The target is cytochrome C.

Target sequence: MQPVVSIKELMDSTVDPAADGVWDAVGTITTASGVDHHQPRSDEEWQAVRRHAVTLAEAMNLVMLDGRHAAPTGTRPGLGEQAPAQIEAAIRANPAQFDQFATATRDVAIDMVRAIDRHDVDAVMKLGGTLDDRCESCHVTYWYPNSPRPKT

Starting binder sequence: MSLVDIALRSLGGELVEVEGRKAYKFKASFFLLKRIQKSLKALDVRRILVQDPYSGEREVVDVNDDDAPAIMRVNASGYIEILMDGVKLQ

All structures and outcomes described here are computed predictions, and none has been measured in an experiment.

The first variant carries I6V, in the binder's first helix, where I6 only grazes target T30 and V35. The modelled interface is essentially unchanged, and the starting design remains the running best. V6 still brushes T30, while binder R35 gains a salt bridge to target D24. So light a contact probably depends little on one carbon atom.

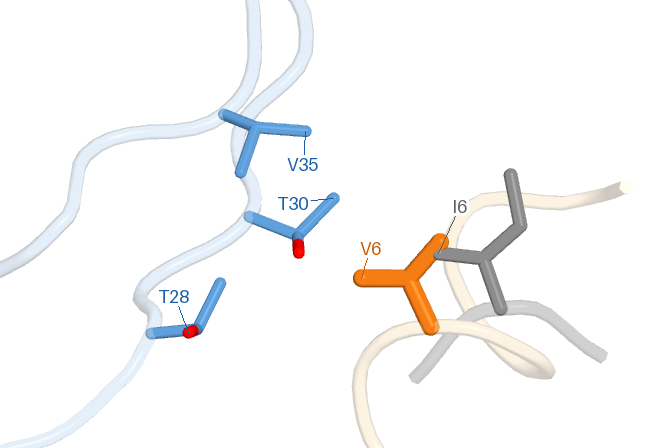
I6V beside target T28, T30 and V35, with the old side chain in gray, the new one in orange and target residues in blue. Throughout, dashed lines are the polar contacts of just the one model drawn; the text counts only contacts that most of the models share.

S29T/F31N alters a binder loop and the start of the second helix. S29 hydrogen-bonds to target D132 and rests against E136, while F31 lies against target C135. The modelled interface improves, and both replacements are carried forward. T29 keeps the serine's contacts and adds packing against D132, and N31 sits against target W23. The extra methyl group may fill space, and a small polar residue may suit position 31, but their contributions cannot be separated.

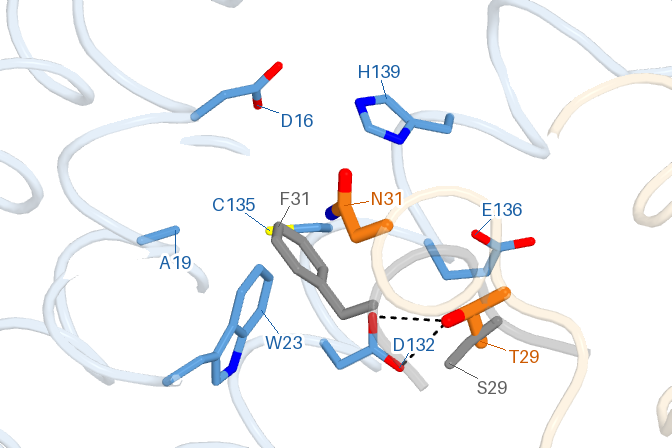
S29T/F31N among target residues including W23, D132, C135 and E136.

In the binder's second helix, K34R replaces a lysine that forms a salt bridge with target D16. The modelled interface improves greatly, making this variant the running best. R34 packs against D16 and bridges to both D16 and D20. These aspartates lie a turn apart on a target helix, and the broad guanidinium group probably spans them better than lysine's compact amino group can.

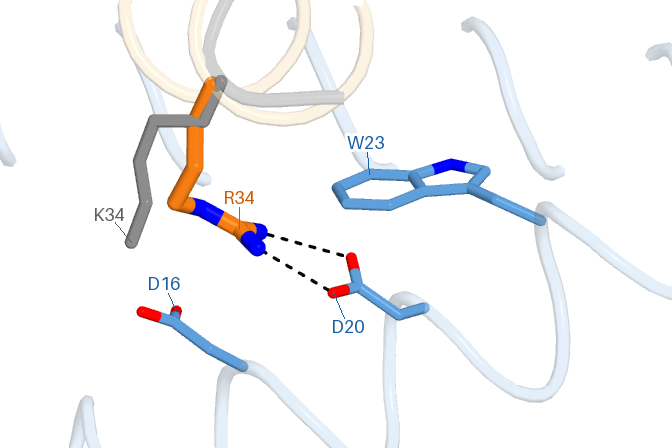
K34R with target D16, D20 and W23.

K38R makes the same exchange a turn farther along, where binder K38 pairs with target D20. Here the modelled interface holds steady, and the lysine stays. R38 reaches both D20 and D24 of the target, so an added salt bridge does not guarantee a gain. The contacts alone do not explain the difference from position 34.

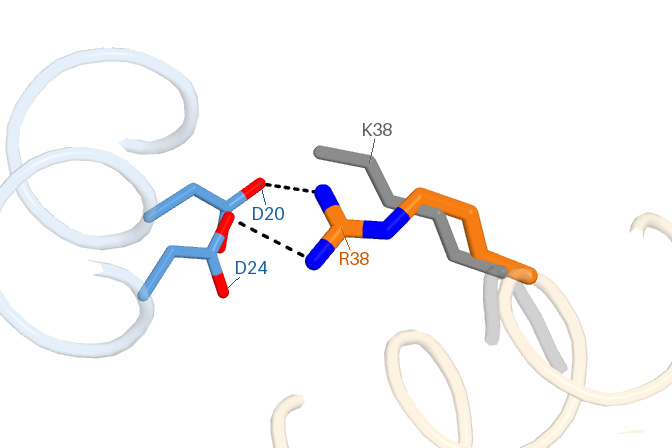
K38R with target D20 and D24.

N31Y/V74A changes binder N31, which touches target W23, and V74 in the third helix, which touches target L79. The modelled interface deteriorates sharply. Y31 hydrogen-bonds to target D16 and packs against D16, W23, C135 and H139, and A74 still meets L79, but binder T29 loses its packing against target D132. Despite its contacts, the ring may crowd this site, or the alanine may cover L79 less well. Neither replacement is kept.

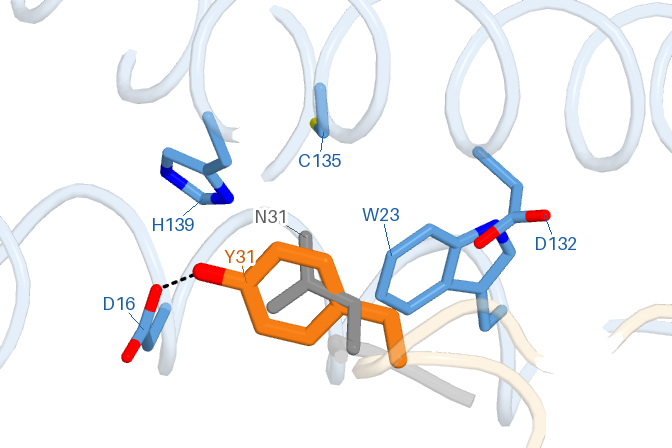
N31Y surrounded by target D16, W23, D132, C135 and H139.

In F30D/N75L, the binder's second helix gives up a phenylalanine whose only steady contact is a backbone hydrogen bond to target E136. N75, in the third helix, has no lasting contact. The modelled interface improves, and the pair joins the running best. D30 retains the backbone bond, hydrogen-bonds to target H139 and Y144, and packs against Y144, while L75 stays clear of the target. The new bonds plausibly outweigh the cost of placing a carboxylate near E136, although an indirect contribution from L75 cannot be excluded.

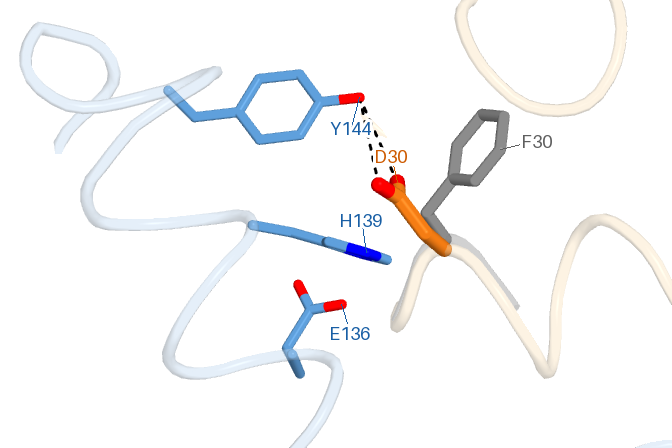
F30D with target E136, H139 and Y144.

N31H/L75F puts rings in place of binder N31, which rests on target W23, and L75, which has no steady partner. A large deterioration of the modelled interface follows, and the variant is set aside. H31 keeps the W23 contact and hydrogen-bonds to target D20, while F75 remains unengaged. Binder R34 no longer packs against target D16, and binder S10 and S77 lose contacts too. Histidine may disturb the neighbouring arginine, though the phenylalanine could also affect the binder's fold.

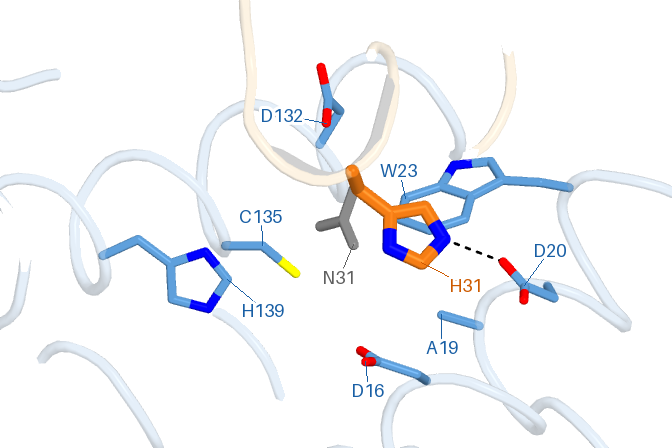
N31H among target residues including D16, D20 and W23.

T29V exchanges a hydroxyl for a methyl group in the binder loop, where T29 hydrogen-bonds to target D132 and packs against D132 and E136. The modelled interface deteriorates markedly, so threonine is retained. V29 touches only E136, and the salt bridge from binder K27 to target D133 is among the other contacts lost. Because valine and threonine are nearly the same shape, the hydroxyl appears to be what this acidic patch requires.

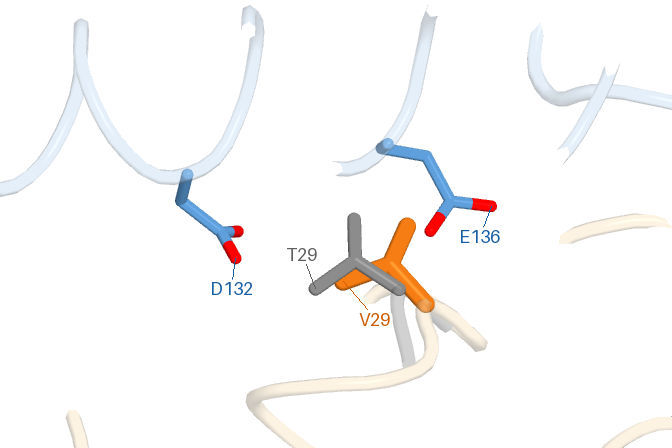
T29V with target D132 and E136.

R34A truncates the binder arginine that packs against target D16 and forms salt bridges with D16 and D20. The modelled interface deteriorates severely, and the arginine stays. The variant cannot be placed on the target with confidence, so no new contacts can be described. The result suggests that R34 anchors the binder as a whole.

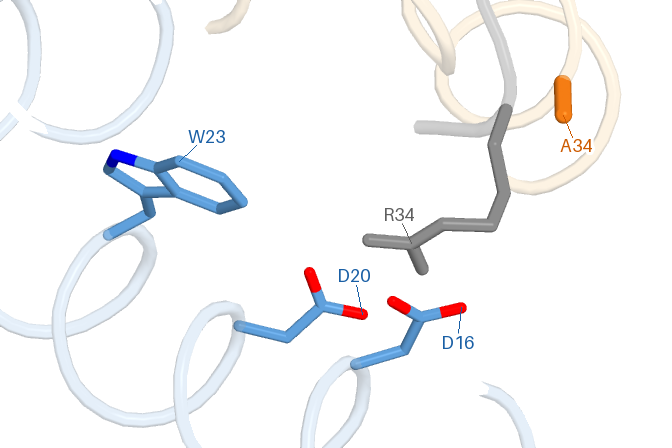
R34A, laid onto the earlier design's pose, with target D16, D20 and W23.

T29S/R34K restores the starting residues at binder T29, which contacts target D132 and E136, and R34, which engages target D16 and D20. Relative to the running best, the modelled interface deteriorates greatly, and the reversions are dropped. S29 preserves the hydrogen bond to D132 but not the packing against it, and K34 merely skims D16. A new salt bridge from binder K38 to target D24 does not compensate. The earlier effect of K34R alone suggests that losing arginine accounts for much of the decline.

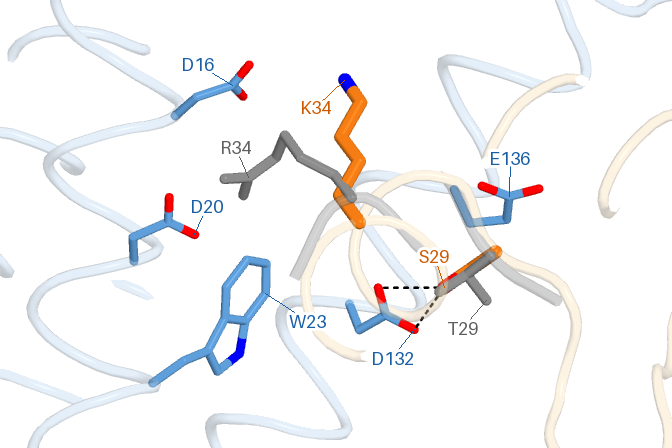
T29S/R34K with target D16, D20, W23, D132 and E136.

Y79G removes a side chain from the binder's fifth strand that lies against target T152. The modelled interface is about the same, and the running best stands. G79 has no steady target contact, and binder S10 loses its hydrogen bond to target T28, while binder R35 gains packing against target D20. The tyrosine's contact with the very end of the target chain seems to contribute little.

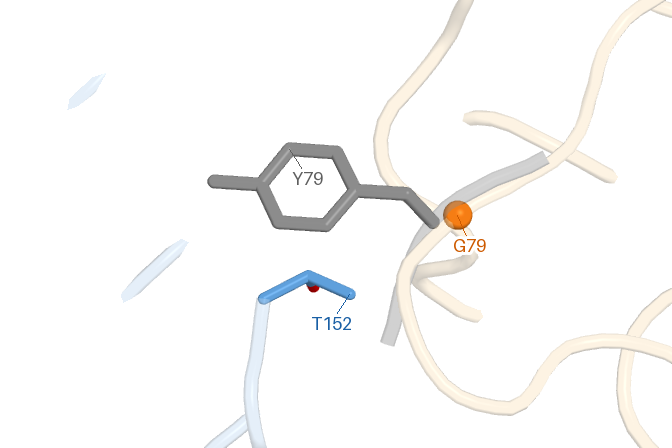
Y79G beside target T152.

I71M replaces a residue of the binder's third helix that only brushes target L79. No appreciable change in the modelled interface results, and I71 is kept. Methionine touches L79 just as lightly, which suggests a peripheral position that accepts either hydrophobic side chain. Binder S77 and Y79 lose their contacts at no evident cost.

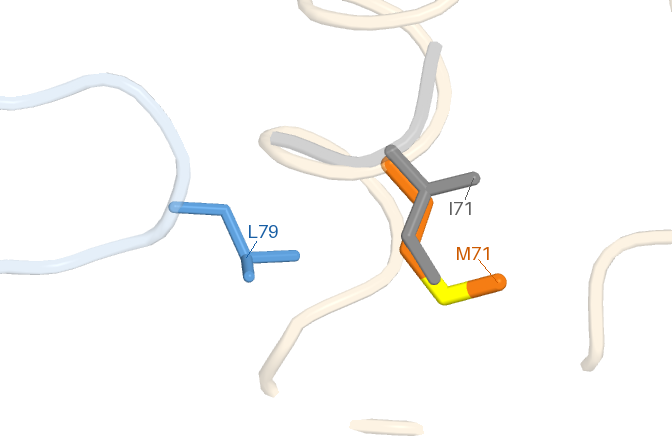
I71M beside target L79.

A7S/S10T alters the binder's first helix, where A7 has no steady contact and S10 hydrogen-bonds to the backbone of target T28. The modelled interface neither improves nor deteriorates noticeably, and the running best is unchanged. S7 finds no partner, and T10 grazes target T28 and I29 without forming the hydrogen bond. That bond therefore appears dispensable.

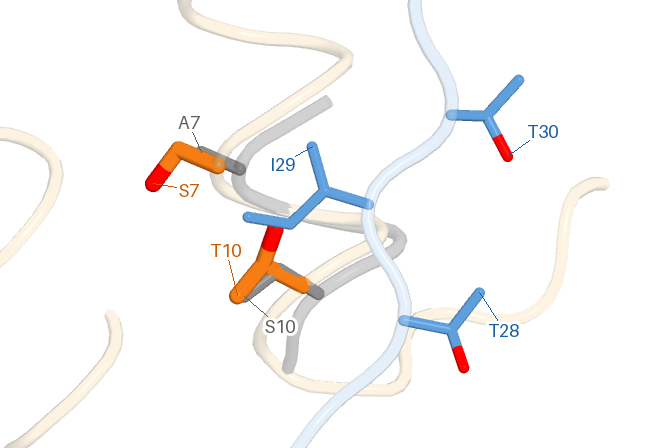
A7S/S10T with target T28, I29 and T30.

R73V/A76L changes the binder's third helix and the loop after it. R73 forms a salt bridge with target E136, packs against Y144 and lies near the like charge of R149, whereas A76 has no steady contact. The modelled interface deteriorates strongly, and the variant is discarded. V73 packs against R149, L76 brushes target P148, and binder D30 gains a salt bridge to R149. Losing the arginine's hold on E136 and Y144 may cost more than relieving the repulsion saves, although the bulkier L76 could share the blame.

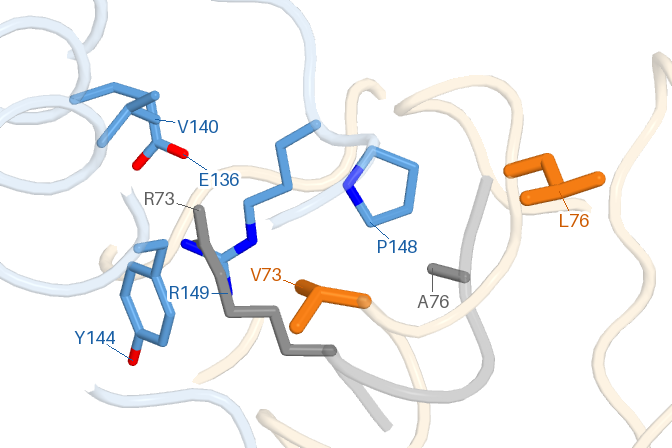
R73V/A76L with target E136, V140, Y144, P148 and R149.

K38N/S77H replaces binder K38, the salt-bridge partner of target D20, and the loop residue S77, which rests on target P150. The deterioration of the modelled interface is large, and neither replacement survives. No reliable arrangement of the complex emerges. Since arginine is tolerated at position 38, loss of positive charge is a plausible cause, but a histidine that fits poorly beside P150 is also possible.

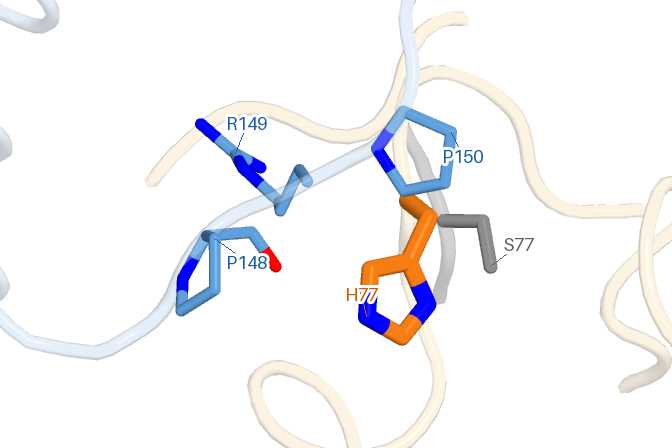
S77H, laid onto the earlier design's pose, with target P148, R149 and P150.

N31H/Y79F changes binder N31, against target W23, together with Y79, against target T152. The modelled interface again deteriorates steeply, leaving the running best in place. H31 packs against target W23 and C135, F79 makes no lasting contact, and binder S10 and S77 lose theirs. Position 79 tolerates even glycine, so suspicion falls on the histidine, although it is not tested alone here.

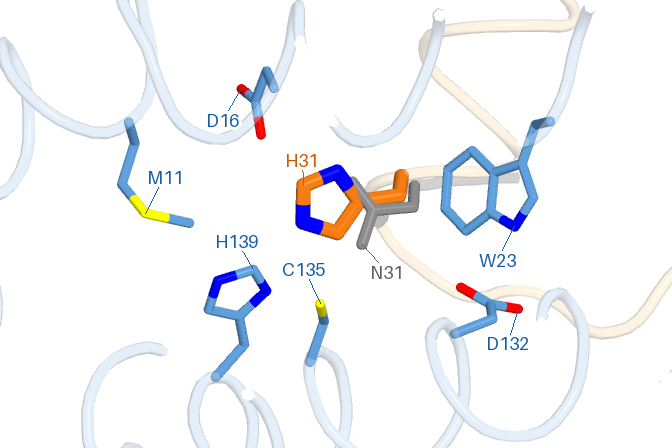
N31H among target residues including D16, W23, C135 and H139.

N31R/R34M shifts the arginine along the binder's second helix, replacing N31 beside target W23 and R34 at target D16 and D20. The modelled interface deteriorates by a wide margin, and the variant is not adopted. R31 packs against D16 and W23 and takes over the salt bridges to D16 and D20, while M34 has no steady contact. Target D24 loses binder R35 as a partner and gains K38. Reaching the same aspartates is apparently not enough, perhaps because the direction of approach matters or because position 31 suits a smaller residue.

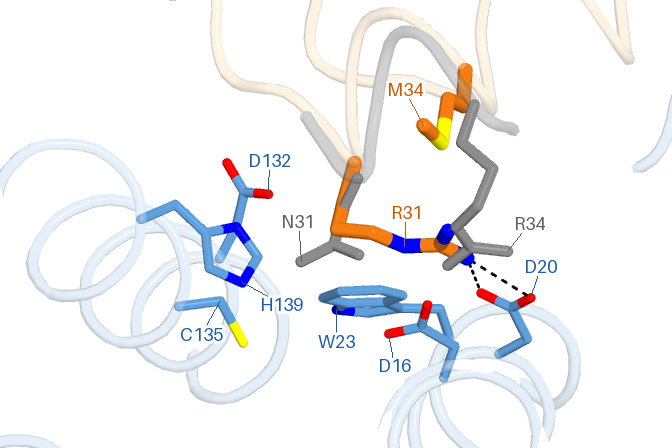
N31R/R34M among target residues including D16, D20 and W23.

D30A/R34Y replaces binder D30, which hydrogen-bonds to target E136, H139 and Y144, and R34, which pairs with target D16 and D20. The modelled interface deteriorates heavily, and both replacements are rejected. A30 keeps only the backbone bond to E136, and Y34 makes no steady contact. Binder R35 and R73 also lose their salt bridges to target D24 and E136, respectively. These wider losses suggest that the polar contacts support one another, though the share of each replacement is unknown.

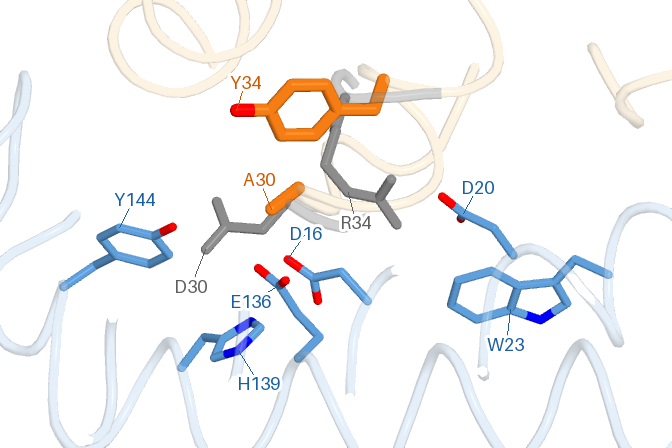
D30A/R34Y with target D16, D20, W23, E136, H139 and Y144.

The best design overall is S29T/F30D/F31N/K34R/N75L. Its modelled interface is greatly improved over that of the starting design and is predicted with confidence.

Final binder sequence: MSLVDIALRSLGGELVEVEGRKAYKFKATDNLLRRIQKSLKALDVRRILVQDPYSGEREVVDVNDDDAPAIMRVLASGYIEILMDGVKLQ

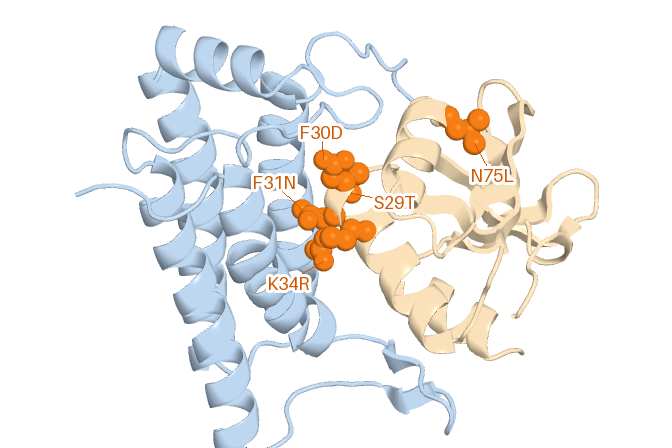
The whole final complex, with the target in pale blue, the binder in pale orange and the side chains that differ from the start as orange spheres.

The predictions favor a binder that meets this target's acidic helices with well-placed positive charges and hydrogen bonds. The clearest preferences, each supported by single replacements, are arginine at binder position 34, spanning target D16 and D20, and a hydroxyl-bearing residue such as threonine at position 29, bonded to target D132. Paired replacements point, less directly, to aspartate at binder position 30 for target H139 and Y144, and to a compact polar residue such as asparagine at position 31 beside target W23. They also support keeping a positive charge at binder position 38, near target D20, and arginine at position 73, against target E136 and Y144. Binder K27 and R35 add salt bridges to target D133 and D24, but their importance is untested.

The predictions argue against removing or relocating binder R34 and against taking the hydroxyl from position 29. Rings and long side chains at position 31 are also best avoided, since every variant that introduces one fares poorly, even where it adds contacts. The replacements tried at binder positions 6, 7, 10 and 71, like glycine at 79, make little difference, so the modelled interface appears to rest chiefly on the binder's second helix and the loop leading into it.